The target is the enamine/imine deaminase of the Rhizobium/Agrobacterium group.

Target sequence: MAIEHLPVDEASPLQTVHIIGQIASTTIGAGVGAQTIEILDRIDALLSDAGTDRSELVQANIWLRDLKAFGEMNTVWERWVTPGATPRRTTFEDCDLPRLCDIRVDVIAWRKTQGFEPT

Starting nanobody, numbered sequentially along the chain: EVQLLESGGGEVQPGGSLRLSCAASGFTVSRDEMSWYRQAPGKQREWVSVIQPQDSLGYAESVKGRFTISRDNAKNTLYLQMSSLRAEDTAVYYCARYGSSRGQGFHYSWGQGTLVTVKP

Predicted structure:
């Protein structure tokens, strides 16, 4: 028996934004801290382009090449997230990330409805 | 109502061992990301170890091979087994939880800390 799906009618004011597979490009090889900064800056830009921001995050999935880098990643993450509006986060180890790539990030956020006039 | 209560700190000689405990209430230890941090006098707090809900473990390079993070789900308790202790391991050790609370989003909760002193 199939699980009941959420309505496909996304004409409602609330939508989800999925930003998937973010890895560093300019800071490849520069360590997990620098790569995390680059990725989160890019996620900010992508969220803004989609009409939302980091305070609307619902979920983040983070893959680290080696969990020894958790502390360095988390120092950057904790400074970036919005207090009181932080997402659920799951951190994984993935030793098969591309060469010199120490981190990959996926996020999901709600989108604010900018063109909707409720009256 | 999230509470984290560290214990097991004390004075020990170099090469000695200690087991730290973090008794948790108000949430289930096995469902959340749990970490140990430490802060030496005059230094910034630093990450020591993490255990994920899926049991993936991480250790800072400075403690790898000497420290073991674990948890006991029946006791709702997080542990840090420390062995081969060195003078540079002297610090206040903190238990940390990343999770949601009633009426709040996801955030860190911290214990009060337990002091570990490794005599020179």
């Amino acid at each position: 028996m199939a699980i009941e799906h959420l309505p496909v009618d996304e004409a409602s004011p609330l939508q989800t934004v999925h930003i998937i597979g973010q890895i560093a490009s300019t800071t490849i090889g520069a360590g997990v801290g620098a790569q995390t900064i680059e990725i989160l800056d890019r996620i900010d830009a992508l969220l803004s382009d989609a009409g939302t921001d980091r305070s609307e995050l619902v979920q983040a999935n983070i893959w680290l090449r080696d969990l020894k880098a958790f502390g360095e990643m988390n120092t950057v993450w904790e400074r970036w997230v919005t207090p009181g509006a932080t997402p659920r986060r799951t951190t994984f180890e993935d030793c098969d990330l591309p060469r010199l790539c120490d981190i990959r990030v996926d996020v999901i956020a709600w989108r604010k409805t900018q063109g909707f006039e409720p009256t | 109502e999230v509470q984290l209560l560290e214990s097991g700190g004390g004075e020990v000689q170099p090469g000695g061992s200690l087991r730290l405990s973090c008794a948790a209430s108000g949430f289930t230890v096995s469902r959340d990301e749990m970490s140990w941090y430490r802060q030496a006098p005059g230094k910034q707090r630093e990450w020591v170890s993490v255990i994920q809900p899926q049991d993936s473990l991480g250790y800072a390079e400075s403690v790898k091979g000497r420290f073991t993070i674990s948890r006991d789900n029946a006791k709702n308790t997080l542990y840090l087994q420390m062995s081969s202790l060195r003078a540079e391991d002297t610090a206040v050790y903190y238990c940390a939880r990343y999770g949601s609370s009633r009426g709040q989003g996801f955030h860190y909760s911290w214990g009060q800390g337990t002091l570990v002193t490794v005599k020179p």

All structures here are modelled, so every effect on binding is a prediction, not a measurement.

## Trial 1: Q52L

Binder Q52, in CDR2, rests against target T91. With Q52L, predicted affinity increases greatly, and the variant becomes the current lead. Leucine touches both target T91 and L67, while binder E33 gains a hydrogen bond to T91. A nonpolar side chain probably suits this partly hydrophobic patch better than an amide.

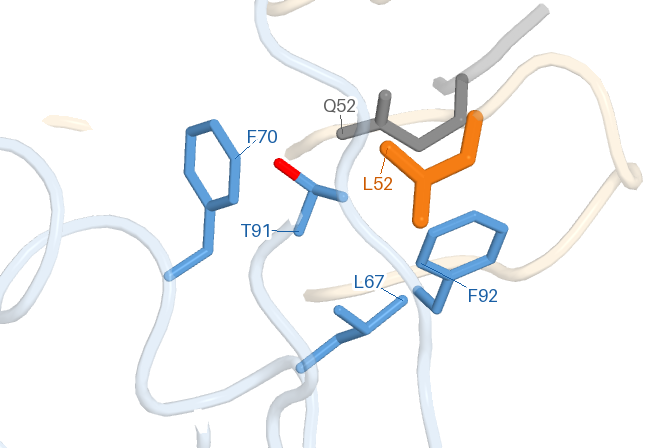
Q52L, with the old side chain gray, the new one orange and target L67, F70, T91 and F92 blue. Here and below, any dashes link polar atoms that lie close in one sampled model; the description keeps to bonds found in a majority of the models.

## Trial 2: S56R and Y59P

In CDR2, S56 grazes target L67 and Y59 grazes target K68. The variant carrying S56R and Y59P scores below the current lead. R56 forms a salt bridge with target E93, but binder E61 loses its packing against K68. Proline may strain the backbone enough to outweigh the new charge pair.

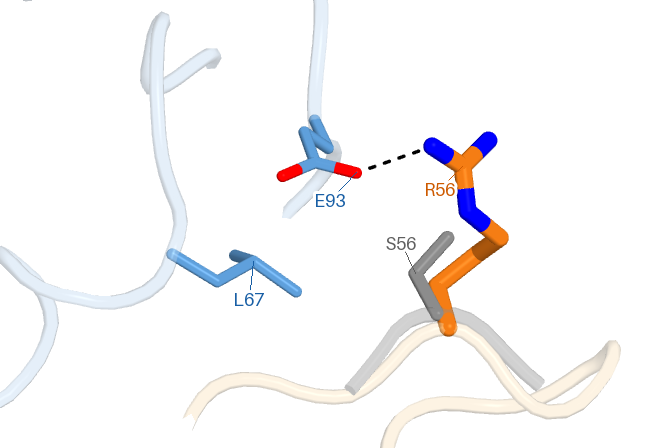
S56R beside target L67 and E93.

## Trial 3: R31K and G99S

R31K in CDR1 and G99S in CDR3 replace residues without lasting target contacts. Predicted binding is essentially unchanged, and neither is kept. The new residues also fail to engage the target, and contacts gained and lost nearby seem to balance.

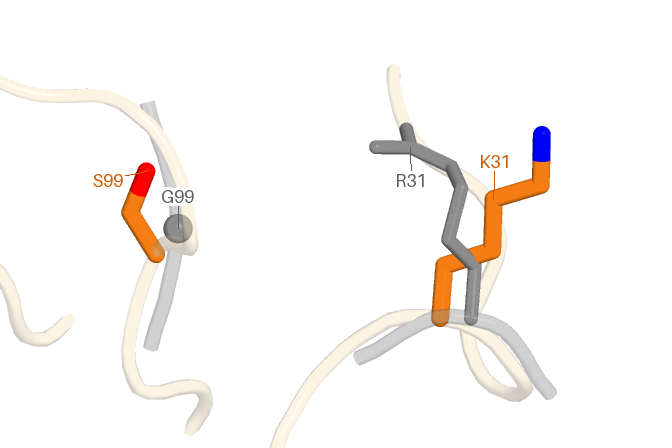
The binder mutations G99S and R31K.

## Trial 4: L52Q and Y98I

L52Q replaces the leucine against target L67 and T91. In CDR3, Y98I replaces a tyrosine that touches target T86 and R89 and hydrogen-bonds to the P87 backbone. The modelled interaction gets much weaker. The binder shifts, and I98 meets target F70 instead. Trial 1 suggests that losing leucine is costly by itself, leaving isoleucine's share uncertain.

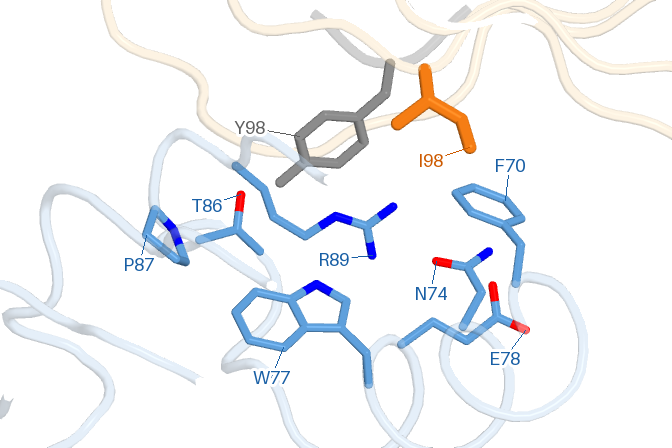
Y98I among target F70, W77, T86, P87 and R89.

## Trial 5: Y59L

Y59L alters the CDR2 tyrosine that skims target K68. The variant scores level with the current lead and is not adopted. Leucine makes the same glancing contact, so the aromatic ring appears dispensable.

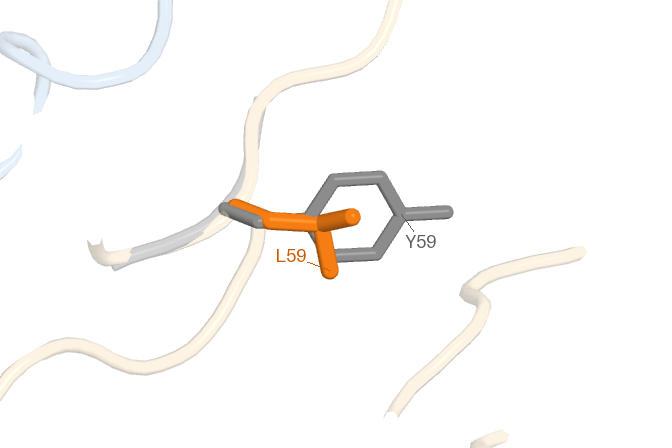
The binder mutation Y59L.

## Trial 6: L52Y and S56R

L52Y enlarges the residue against target L67 and T91, and S56R lengthens one that brushes L67. Predicted binding is sharply reduced. No reliable bound arrangement emerges, so contacts cannot explain the loss, though tyrosine may be too bulky for leucine's place.

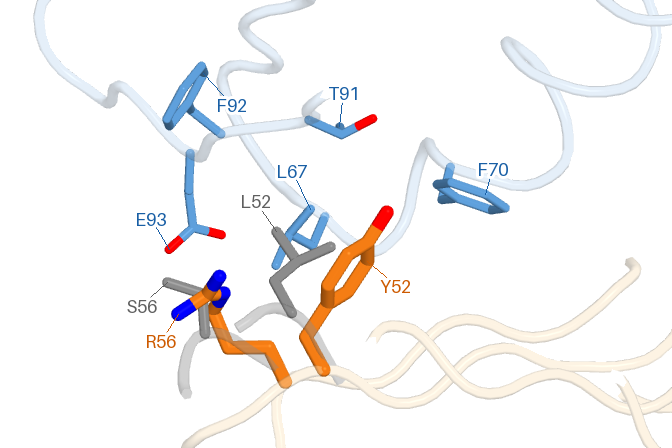
L52Y and S56R near target L67, F70, T91, F92 and E93.

## Trial 7: E33R and Y108G

E33, in CDR1, forms a salt bridge with target R89 and contacts F70 and T91. Y108, in CDR3, lies against target N74 and E78, hydrogen-bonding to N74. With E33R and Y108G, the design is far inferior by the score, and its placement is uncertain. Repulsion from R89 and loss of the ring are both plausible causes.

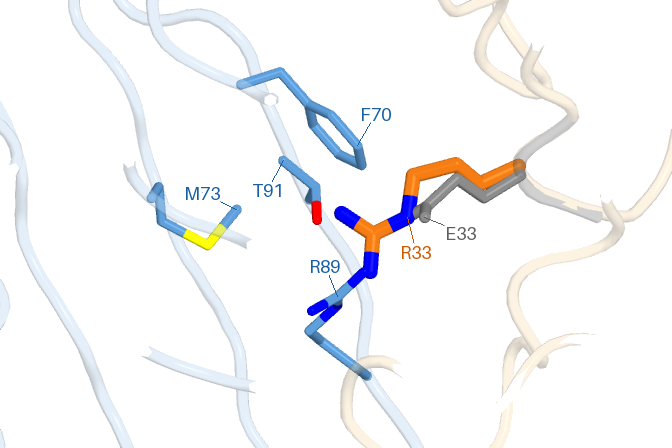
E33R laid onto the earlier pose, with target F70, M73, R89 and T91.

## Trial 8: G58W

G58W puts a large ring where a CDR2 glycine just reaches target L67. Predicted affinity decreases steeply. The complex cannot be modelled with confidence, perhaps because there is no room for tryptophan or because the backbone needs glycine's flexibility.

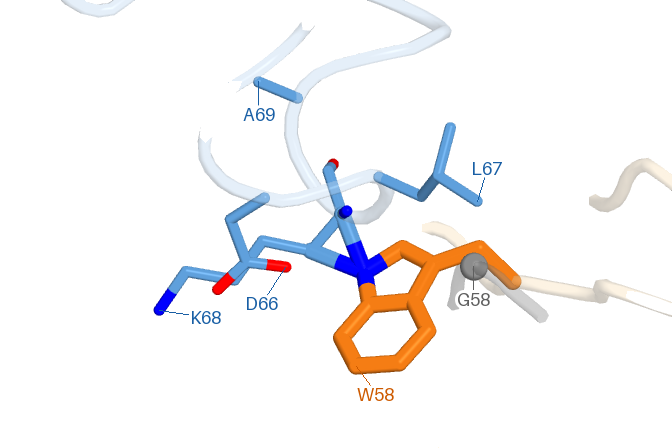
G58W beside target D66, L67, K68 and A69.

## Trial 9: D55G and F106S

D55, in CDR2, has no consistent partner, whereas F106, in CDR3, covers target T86, P87 and R88. With D55G and F106S, predicted binding is improved, and both join the current lead. Neither new residue holds a target contact, but binder Y98 now hydrogen-bonds to target W77, and binder S100 settles against target R88. The loops may seat more easily, though neither mutation can be credited alone.

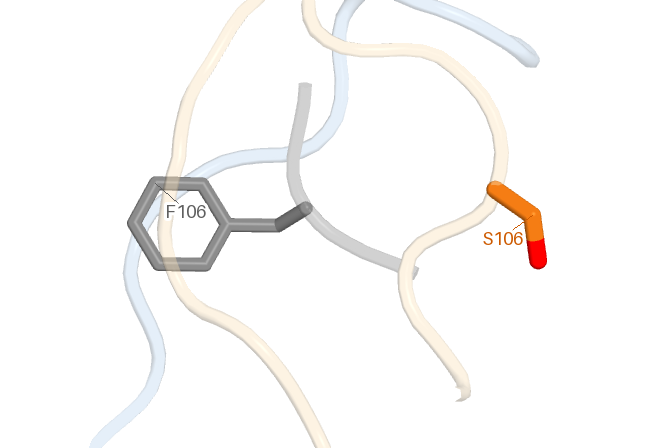
F106S, with the old binder laid onto the new pose.

## Trial 10: S56K and H107T

S56K changes the serine bordering target L67, and H107T removes a CDR3 histidine hydrogen-bonded to target T86. The modelled interaction gets stronger, and both are carried forward. K56 only brushes target L67 and E93, and T107 has no stable partner. However, the backbone of binder S106 now hydrogen-bonds to target T86 and P87, and binder Y98 to target E78. The gain may come from this repositioning of CDR3.

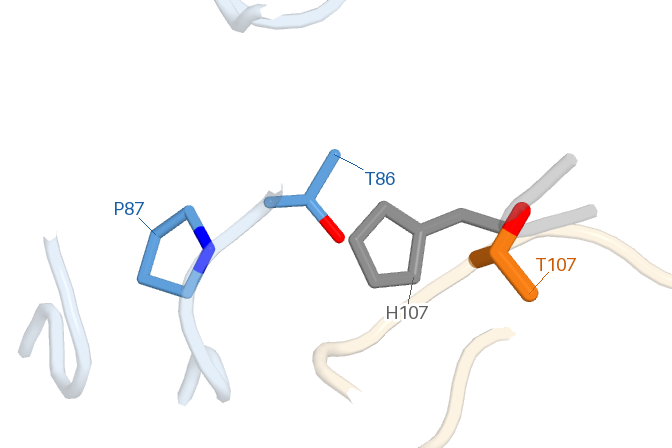
H107T beside target T86 and P87.

## Trial 11: Y59H and G105N

Binder Y59 lightly touches target L67 and K68, while G105, in CDR3, skims target T86, P87 and R88. Together, Y59H and G105N reduce predicted binding. N105 hydrogen-bonds to the T86 backbone, while binder E61 loses packing against K68. These contacts do not clearly explain the decline.

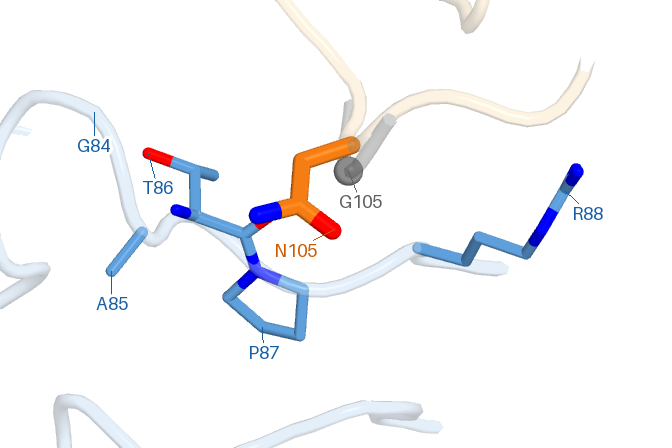
G105N along target G84, A85, T86, P87 and R88.

## Trial 12: S35T and Y98F

S35, in CDR1, grazes target F70, and binder Y98 hydrogen-bonds to target W77 and E78 while leaning on R89. The combination of S35T and Y98F is inferior by the score. The binder shifts, with T35 against F70 and F98 against target N74 and E78. Losing the tyrosine's hydroxyl is a likely cost, although threonine's extra methyl could contribute.

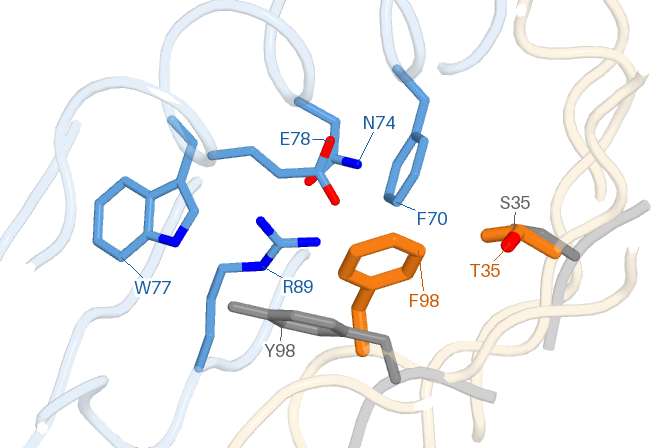
Y98F and S35T with target F70, N74, W77, E78 and R89.

## Trial 13: E33D and G105V

E33D shortens the acid that engages target F70, R89 and T91, and G105V adds bulk beside the target's T86 loop. Predicted affinity decreases. D33 keeps the salt bridge but loses the hydrogen bond to the T91 backbone. V105 meets target A85, and binder S106 loses its bonds to target P87 and R89. Shorter reach, a disturbed CDR3 or both may be responsible.

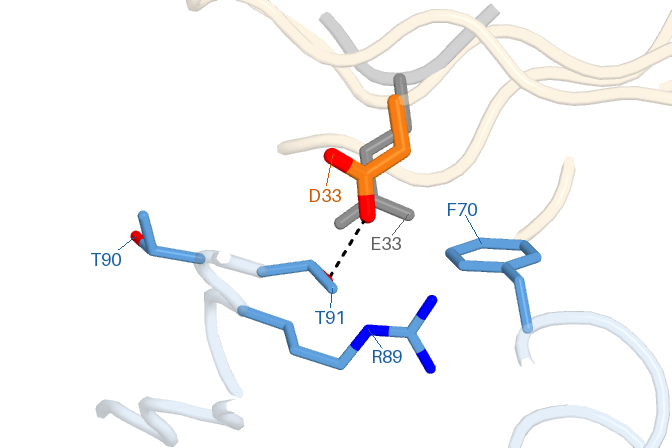
E33D with target F70, R89, T90 and T91.

## Trial 14: E33W and G105N

E33W removes the charge paired with target R89, and G105N replaces the glycine near target T86. The variant scores far below the current lead and has no dependable docking geometry. Since G105N accompanies a smaller loss in trial 11, the bulky, uncharged tryptophan is the likelier main cause.

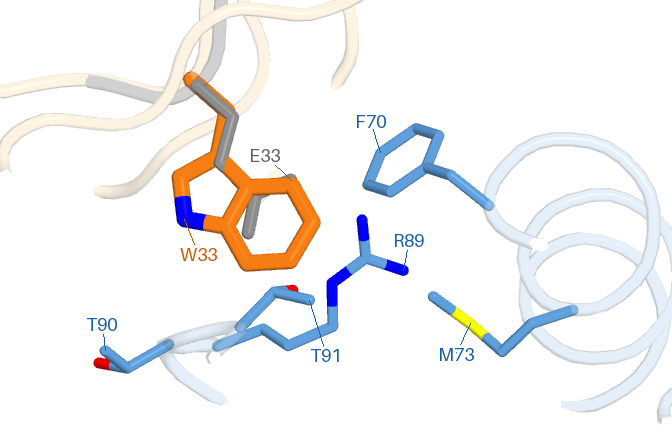
E33W laid onto the earlier pose, with target F70, M73, R89, T90 and T91.

## Trial 15: G105E

G105E places an acid where binder glycine skirts target T86, P87 and R88. The modelled interaction gets weaker. E105 only grazes target G84, and binder Y98 loses its hydrogen bond to target E78. Every replacement tried at 105 accompanies a decline, suggesting that this loop favors glycine's small size or flexibility.

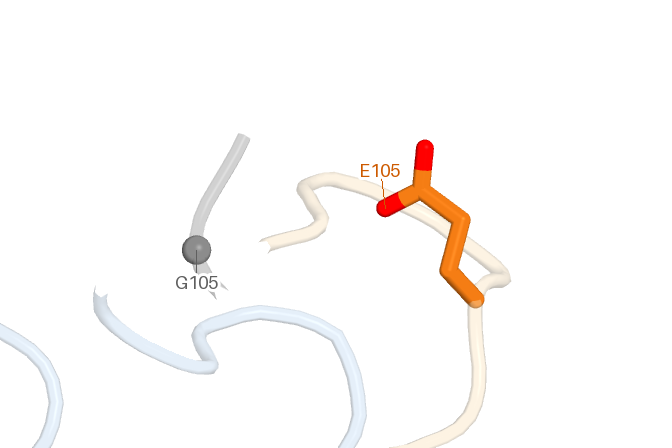
G105E, with the old binder laid onto the new pose.

## Trial 16: L52N and S106P

Binder L52 nestles against target L67, T91 and F92, and binder S106 hydrogen-bonds to target T86, P87 and R89. With L52N and S106P, predicted binding is greatly reduced. N52 bonds to the T91 backbone, P106 merely brushes T86, and the salt bridge from binder E61 to target K68 disappears. Lost nonpolar packing and proline's missing backbone NH could both matter.

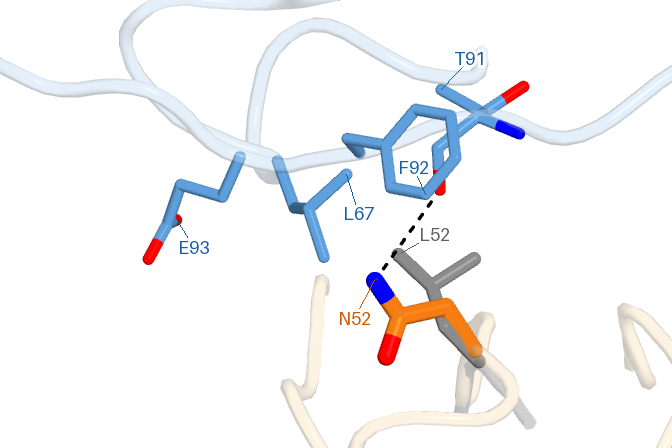
L52N with target L67, T91, F92 and E93.

## Trial 17: L52T and Y98R

L52T shrinks the side chain against target L67, T91 and F92, while Y98R replaces the tyrosine contacting target W77, E78 and R89. Predicted affinity decreases markedly, and the model gives no trustworthy pose. Threonine may underfill the patch, and arginine may be repelled by R89.

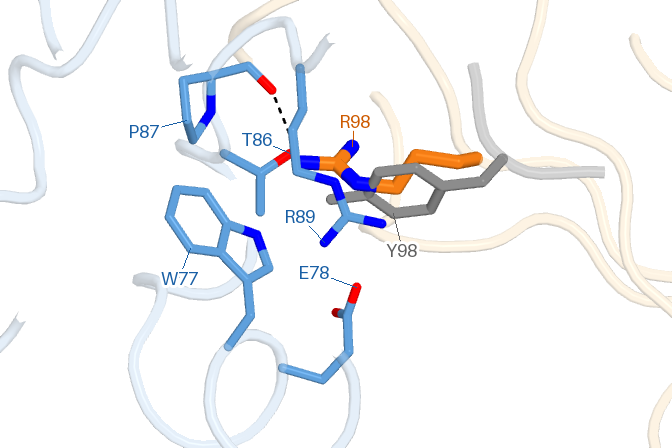
Y98R among target W77, E78, T86, P87 and R89.

## Trial 18: L52G

L52G removes the side chain lying against target L67, T91 and F92. The design scores far below the current lead. Glycine holds no contact, the binder shifts, and binder Q54 loses its hydrogen bond to the T91 backbone. Leucine therefore seems to anchor CDR2.

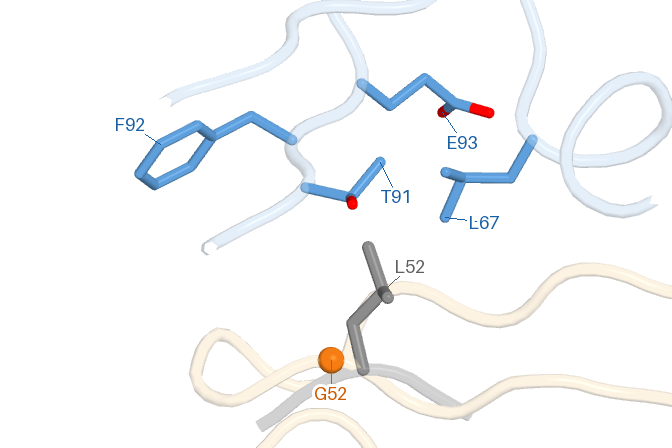
L52G with target L67, T91, F92 and E93.

## What the target favors

The best design comes from trial 10. It carries Q52L, D55G, S56K, F106S and H107T, and scores far above the start.

Final sequence: EVQLLESGGGEVQPGGSLRLSCAASGFTVSRDEMSWYRQAPGKQREWVSVILPQGKLGYAESVKGRFTISRDNAKNTLYLQMSSLRAEDTAVYYCARYGSSRGQGSTYSWGQGTLVTVKP

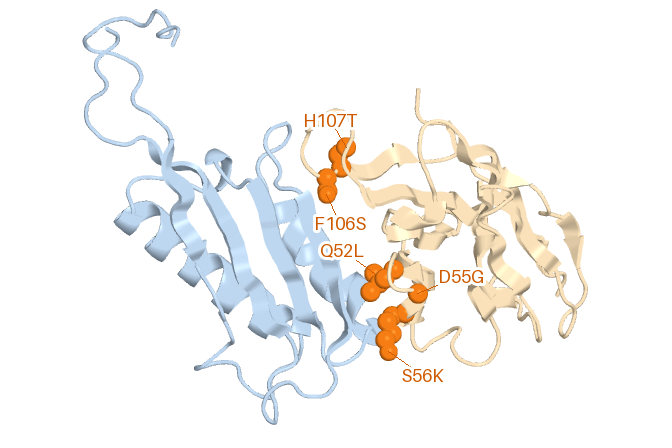
The final complex, with the target pale blue, the binder pale orange and side chains that differ from the start as orange spheres.

The predictions most clearly favor a medium-sized aliphatic side chain, leucine, at binder position 52, against target L67, T91 and F92. Paired mutations also point to glutamate at 33, reaching target R89 and T91, and tyrosine at 98, hydrogen-bonding to target W77 and E78. In CDR3, G105 and S106 appear to let the backbone follow the target's T86 loop.

The rest of the modelled interface is less tested. Binder W47 and V50 cover target F70, binder Y37 and Y108 hydrogen-bond to target N74, and binder E61 pairs with target K68.

The predictions disfavor glycine or polar residues at binder position 52, tryptophan at 58 and the side chains tried at 105. Less certainly, they disfavor changing the acid at 33 or placing proline at 59 or 106. A new salt bridge or hydrogen bond at the rim does not by itself ensure stronger predicted binding.